# Fitting an antibody Fv to the charged surface of SdhE

The chemical problem on SdhE, an FAD assembly factor from Pseudomonadota, is that positive and negative charges sit close to an exposed tyrosine and stretches of loop backbone. A binder has to cover this mixed surface while replacing the hydrogen bonds that its polar groups would otherwise make with water.

Target sequence: MTNQALIKQIQYKFRRGLRETDILFEKFQANHFNSLTENELEELNQILEKTDQDMLALYIEKQCKNPTELEKKIMNYL

Starting Fv: VH: QVQLQESGAEVMKPGASVKISCKATGYTITDNYMEWVKQRPGHGLEWIGEIKPYNGRTYYNEKFKGKATFTADTSSNTAYMQLSSLTSEDSAVYYCARVYNGRLYWGQGTTLTVSS VL: DIELTQSPATLSVTPGDSVSLSCRASQSVEGVLHWYQQKSHESPRLLIKYAKTLVSGIPSRFSGSGSGTDFTLSINSVETEDFGMYFCQQVDGPPRTFGGGTKLEIK

The predicted pose of the binder on its target:
Amino acid sequence: MTNQALIKQIQYKFRRGLRETDILFEKFQANHFNSLTENELEELNQILEKTDQDMLALYIEKQCKNPTELEKKIMNYL
Amino acid sequence: QVQLQESGAEVMKPGASVKISCKATGYTITDNYMEWVKQRPGHGLEWIGEIKPYNGRTYYNEKFKGKATFTADTSSNTAYMQLSSLTSEDSAVYYCARVYNGRLYWGQGTTLTVSS
Amino acid sequence: DIELTQSPATLSVTPGDSVSLSCRASQSVEGVLHWYQQKSHESPRLLIKYAKTLVSGIPSRFSGSGSGTDFTLSINSVETEDFGMYFCQQVDGPPRTFGGGTKLEIK
């Protein structure tokens, strides 16, 4: 997958249905997105396939065990 | 079970306005944004725009600015699309669609017929 | 707007045939192209997301391929329930746009 294809899919996936996750990724995009490495972009694209309920539990309610560096960045804006 | 139930078929005269409803069951509309799509035979599918019901923000396809207006009523868990100044070009099936995880989940469609 | 041109407009086949439906974009679509099926008097159903990813619950006889400006939906061994309209959709550029559709009909 090209880097531009990866970015386009991530941008599409940032538009969440759940209010809490939509706001989470709005803030994440504003503060972190432009500095992510290609490996972090690939990880993010996979993370964004999670359901909003899983993301609520993991990143907003902070039930993520052993978070990756990217996941720590996602959670810092709760 | 998630369902989007649209209002029934409408027959309208040119120049009138109509308000199509989209009632959600199985989820709370403030948890998702919603899209509206027009379908006419021979013209395929056209995206009209979207609303985020939790804050009321809307975005319209330029072709439908001034034609379509989206609203949402969180107390009845219902989204609405109003179409103004109806012409025969507005005769179509109109779908609401729930956006969830990059996918659309569609209502059953509302058939609008504009005839004199 | 990114225009999507689907061809052929109509494709007549017998059950058991394998077919390919084309969707060509006026500009490169990098990340988000979807395929929908719409049977008569039904709402559209998502088949393929992100050009190539089969949606859960969709039969494996459906597949998507392509990138850039040229995309293909393939149906291996068409079944009688497969007849209907097929649309591609792009979400890379605003506004979101659909192709004009390909009608898959019984020969």

Numbering runs sequentially along each chain, and binder residues are labeled heavy or light. All structures and outcomes here come from comparing computer predictions, and none is measured. Each trial is judged against the parent sequence, meaning the best design up to that point.

At the start, the light chain lies along the target helix carrying Q4, A5, K8, Q9, Y12 and K13. The heavy chain meets the target's R15 to D22 stretch.

## Around target Y12 and D22

Trial 1 combines light V32I with light Y50M and is predicted to bind worse. In the parent sequence, both residues rest against target Q9 and Y12, and light Y50 also reaches K13. Methionine gives up a flat ring and isoleucine needs extra room, so either could disturb the fit. The variant has no reliable pose in which to check.

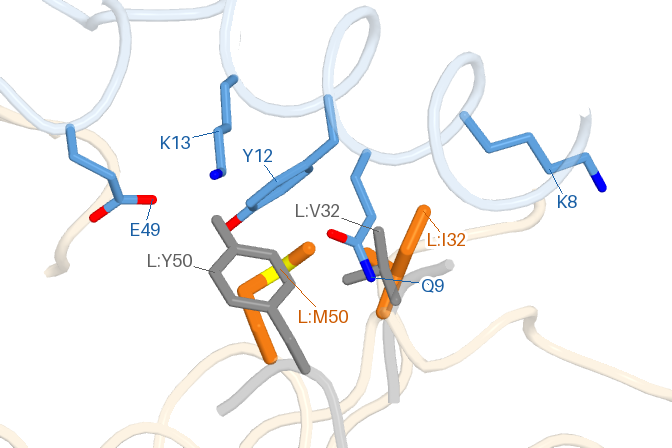
Light Y50M and V32I near target Q9, Y12 and K13, with old side chains gray, new ones orange and target residues blue. The close-ups each come from a single predicted structure, whose polar contacts are dashed; a bond that most other predictions lack is treated as absent in the text.

Trial 2, heavy Y54N with light D92E, is disfavored by the calculation. Heavy Y54 lies against target R19 and hydrogen bonds to D22, while light D92 touches target K8. Asparagine probably cannot span both of the tyrosine's partners, though the new contacts are unknown because the complex is not confidently modelled.

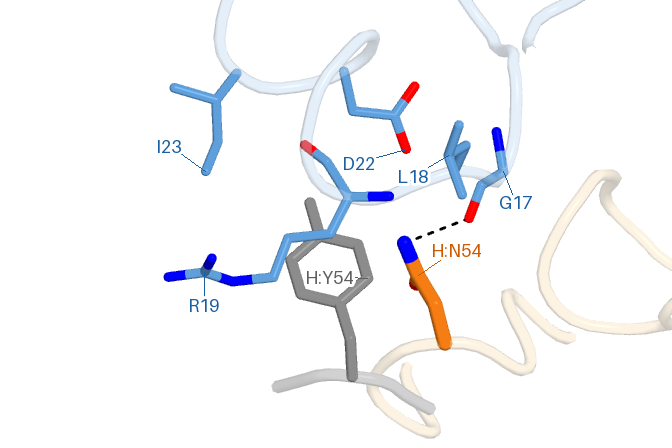
Heavy Y54N beside target R19 and D22.

Light G31D and light V91I make trial 3 a poorer predicted binder. The backbone of light G31 hydrogen bonds to target Q9, and light V91 sits against target Y12. The edits add charge at one site and bulk at the other, but without a dependable pose the cause stays open.

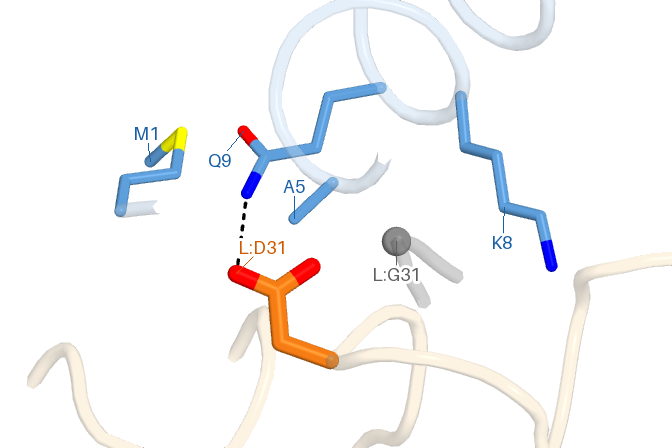
Light G31D near target A5, K8 and Q9.

In trial 4, light H34V and light D92W are predicted to diminish binding. Valine cannot reproduce the hydrogen bond from light H34 to target Y12, and tryptophan replaces an acid beside target K8 with a large neutral ring. Both are plausible costs, although the variant's placement is again uncertain.

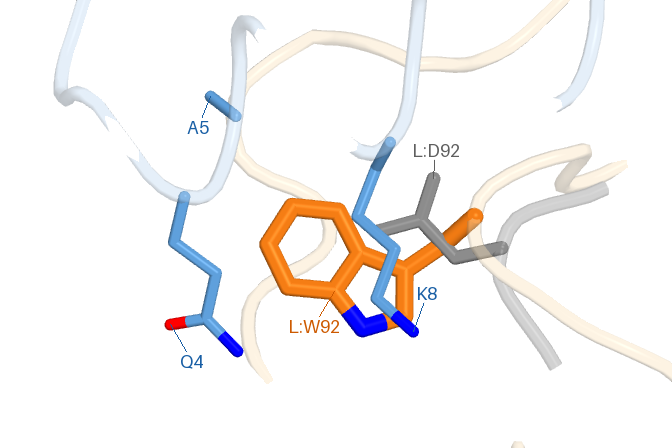
Light D92W near target Q4, A5 and K8.

Trial 5 pairs heavy Y54F with light V32F and is predicted to bind far worse. Heavy F54 lacks the hydroxyl that bonds to target D22, while light F32 brings a ring where a small valine meets target Q9 and Y12. No trustworthy pose emerges, so a lost bond and crowding are only inferences.

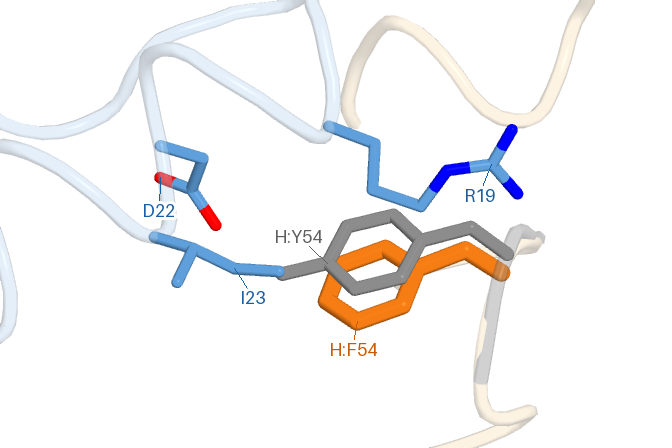
Heavy Y54F near target R19 and D22, with the variant laid onto the earlier design's pose.

## The target's N-terminal helix and R15

Trial 6 introduces light G31L and light R96F, and the calculation favors it. Light R96 holds a positive charge close to target R15, whereas phenylalanine packs against both R15 and Y12. This likely trades repulsion for the kind of contact that aromatic rings make well with arginine. Light L31 exchanges the glycine's backbone bond to target Q9 for packing on M1 and A5.

Nearby, light D92 gains a salt bridge to target K8, and light E30 and V32 now touch that lysine. Light V32 and H34 lose, respectively, packing and a hydrogen bond with target Y12, and heavy N32 loses its backbone bond to target G17. Both edits enter the parent sequence, with their separate contributions unknown.

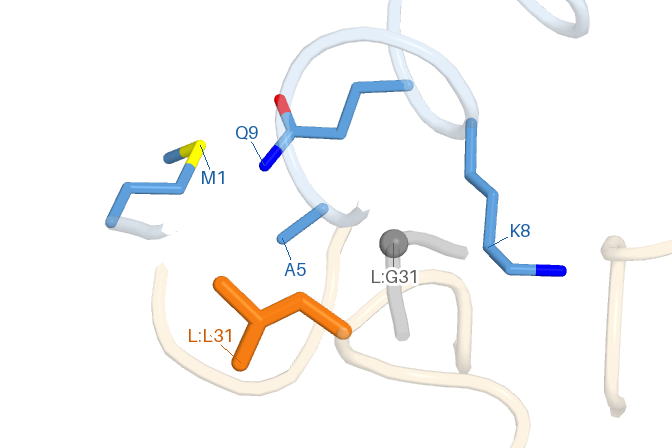
Light G31L among target M1, A5, K8 and Q9.

Heavy V99D with light E30D, trial 7, is a much poorer predicted binder. Heavy V99 only grazes target R15 and R16, and aspartate finds no stable partner despite those positive charges. Light D30 gains a salt bridge to target K8 but loses the glutamate's contact with Q4, and heavy Y33 comes away from target G17. An unpaired, partly buried acid at heavy 99 may be costly, but the shorter light 30 side chain could also contribute.

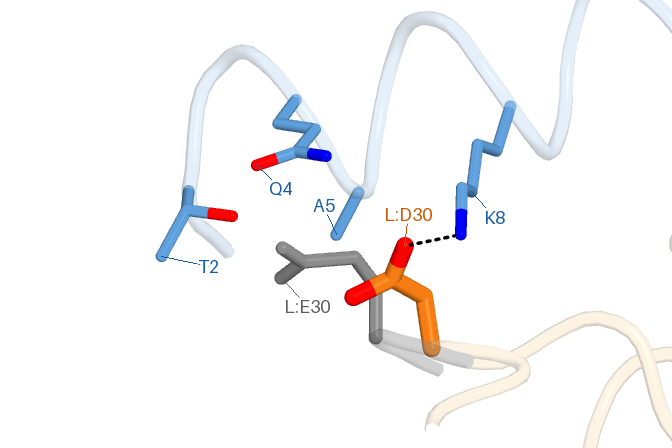
Light E30D beside target Q4, A5 and K8.

## The heavy loops at target R15 to D22 and L48 to T51

Trial 8, heavy Y33I plus heavy G102N, is predicted to boost binding. Isoleucine keeps the tyrosine's contacts with target R15 and G17 and adds R16. Heavy G102 scarcely touches target Y12 and R15, whereas asparagine rests on K13 and hydrogen bonds to the backbone of L48. Heavy Y54 also picks up target L18. A closer loop fit and a new polar anchor could both help, and both edits are carried forward.

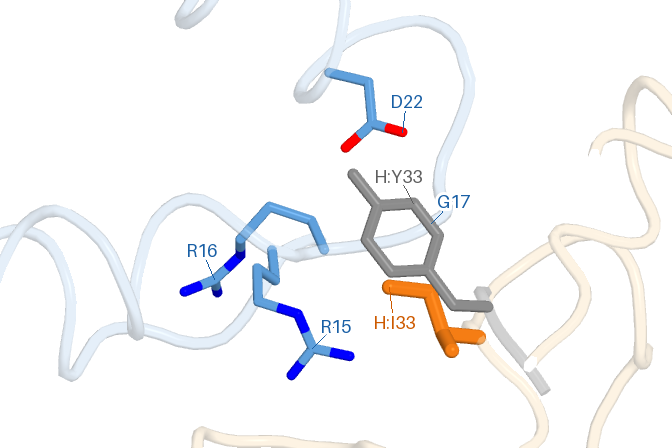
Heavy Y33I beside target R15, R16 and G17.

Trial 9 applies heavy I33Y and light V32L and is disfavored by the calculation. The restored tyrosine touches target D22 and makes a backbone bond to G17, but leaves R16. Several neighbors gain contacts, yet heavy K52 loses its salt bridge to target D22 and heavy D31 its packing on L18. Light L32 meets target K8 and Q9 just as valine does. These shifts suggest that the ring displaces useful interactions, without ruling out a cost from the leucine.

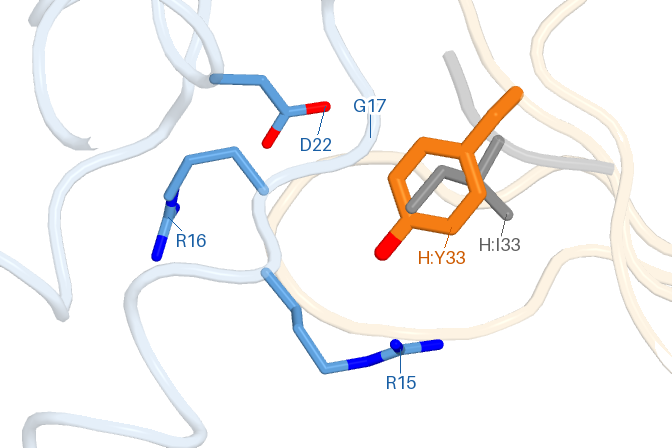
Heavy I33Y near target R15, R16, G17 and D22, with the old binder laid onto the new pose.

With heavy K52R and heavy N101H, trial 10 is a better predicted binder. Arginine preserves the lysine's salt bridge to target D22. Heavy N101 merely brushes target E49, K50 and T51, while histidine hydrogen bonds to the E49 backbone and packs against T51. The visible gain is at the histidine, although arginine's broader charged group may help too. The parent sequence takes both.

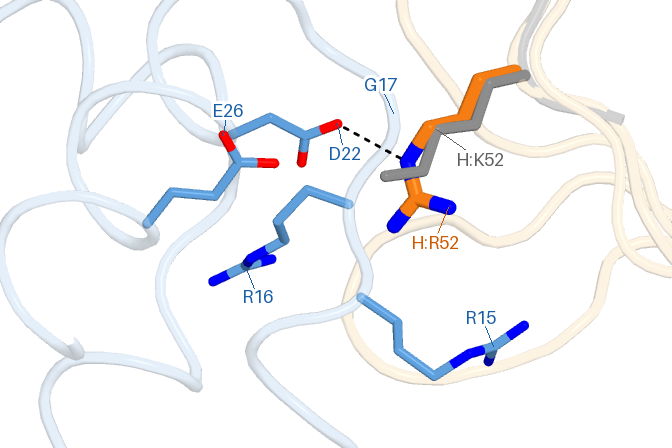
Heavy K52R near target R15, D22 and E26.

## Contacts along target Q4 to R15 and their neighbors

Light E30D and light V91L, in trial 11, are predicted to diminish binding sharply. The parent sequence has light E30 along target Q4, A5 and K8, and light V91 against Y12. Shortening the acid or enlarging the valine could upset this arrangement, but the variant cannot be placed with confidence. Both trials containing light E30D fare badly, though neither tests it alone.

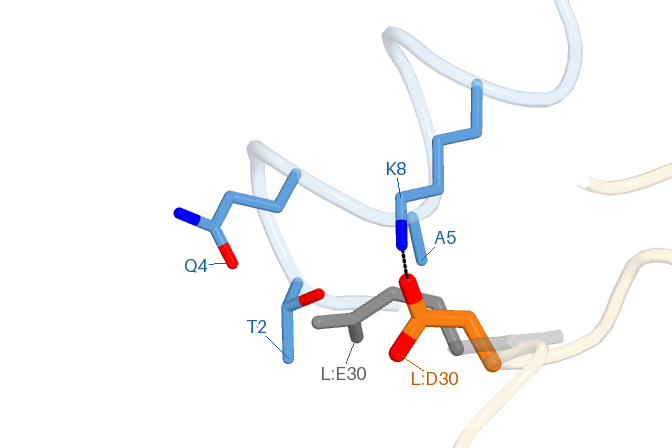
Light E30D near target T2, Q4, A5 and K8.

Trial 12, heavy N102G with light V91T, is strongly disfavored by the calculation. Glycine gives up target K13 and the L48 backbone bond, retaining only a faint touch on Y12. Heavy H101 loses its bond to target E49 as well, although heavy N32 regains its bond to target G17. Light T91 still contacts target Y12, now with a more polar side chain. The linked losses suggest that heavy N102 helps position its neighbor, but the threonine may share the blame.

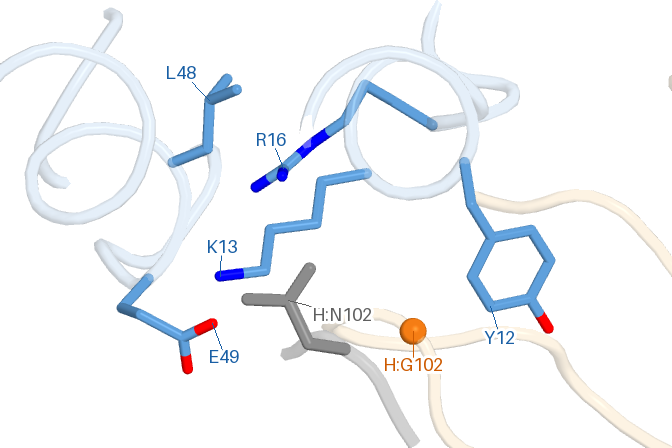
Heavy N102G near target Y12, K13, L48 and E49.

Trial 13 carries heavy V99T and light E30S and is predicted to bind worse. Threonine, like valine, hardly reaches target R15 and R16. Serine keeps target A5 and K8 but loses Q4, and removes a negative charge near the lysine. That loss, or added polarity at heavy 99, may outweigh the backbone bond that returns between heavy N32 and target G17.

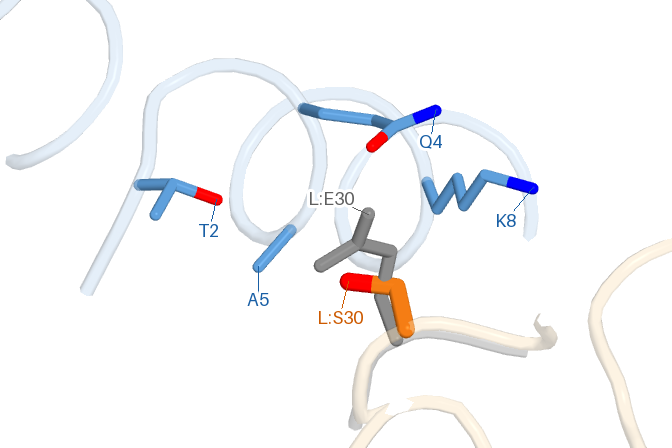
Light E30S beside target Q4, A5 and K8.

Heavy Y54L and light E30F give a poorer predicted binder in trial 14. Heavy Y54 covers target G17, L18, R19 and D22 and hydrogen bonds to D22, while leucine retains only R19. Light F30 touches the same residues as glutamate, without the charge. Heavy N32 and N102 gain hydrogen bonds, but heavy D31 loses packing on target L18 and light L31 on target A5. The tyrosine's lost coverage is the clearest candidate for the decline.

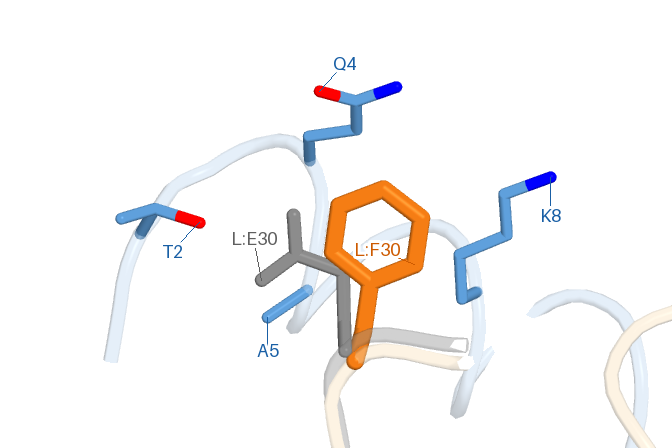
Light E30F beside target Q4, A5 and K8.

In trial 15, light L31F with light F96Y is predicted to bind much worse. Light F31 keeps target A5 but loses M1. Light Y96 retains packing on target Y12 and R15 and adds a hydrogen bond to R15, while heavy N32 bonds to target G17 again. These contacts do not explain so large a drop.

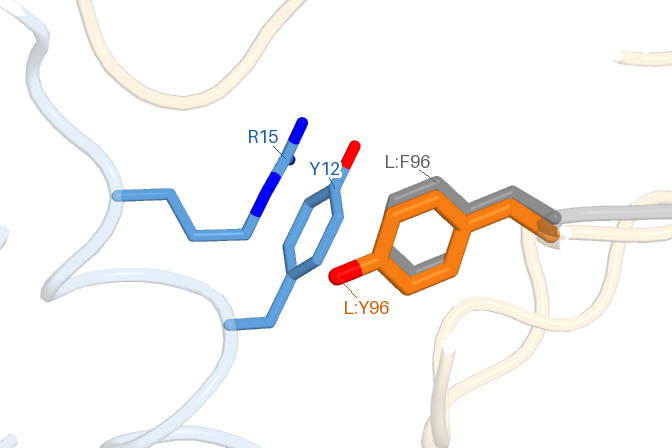
Light F96Y beside target Y12 and R15.

## The whole interface

The best design overall comes from trial 10 and carries heavy Y33I, K52R, N101H and G102N with light G31L and R96F. Its interface is confidently modelled, and it is a far better predicted binder than the starting Fv.

Final Fv: VH: QVQLQESGAEVMKPGASVKISCKATGYTITDNIMEWVKQRPGHGLEWIGEIRPYNGRTYYNEKFKGKATFTADTSSNTAYMQLSSLTSEDSAVYYCARVYHNRLYWGQGTTLTVSS VL: DIELTQSPATLSVTPGDSVSLSCRASQSVELVLHWYQQKSHESPRLLIKYAKTLVSGIPSRFSGSGSGTDFTLSINSVETEDFGMYFCQQVDGPPFTFGGGTKLEIK

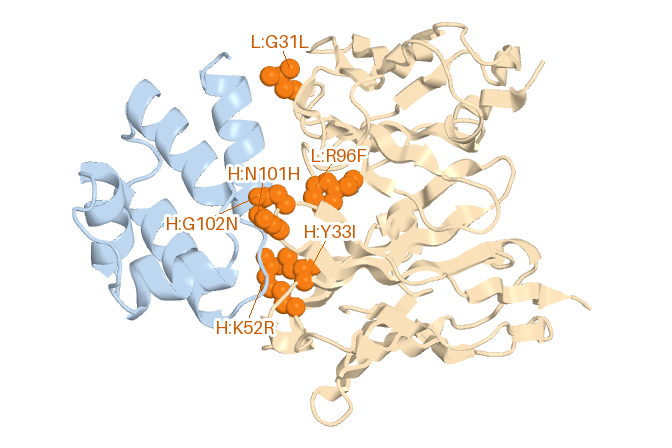
The final complex, with the target pale blue, the binder pale orange and side chains that differ from the start as orange spheres.

The predictions favor nonpolar contact around target Y12 and R15, supplied by valine at light 91, phenylalanine at light 96 and isoleucine at heavy 33. Along the target's first helix, they favor glutamate, leucine and valine at light 30 to 32 and tyrosine at light 50.

Opposite charges pair up around these contacts. Heavy E35 and E50 meet target R15, heavy R52 meets target D22, light D92 meets target K8, and light K49 meets target E49. The favored hydrogen bonding side chains are heavy Y54 at target D22, and heavy H101 and N102 at the backbone of target E49 and L48.

The calculations argue against a positive charge at light 96, extra bulk at light 32, polar residues at heavy 99, and replacing heavy Y54, light E30 or light V91. Because every trial changes two residues, these preferences remain inferences, and an added hydrogen bond or salt bridge does not by itself ensure better predicted binding.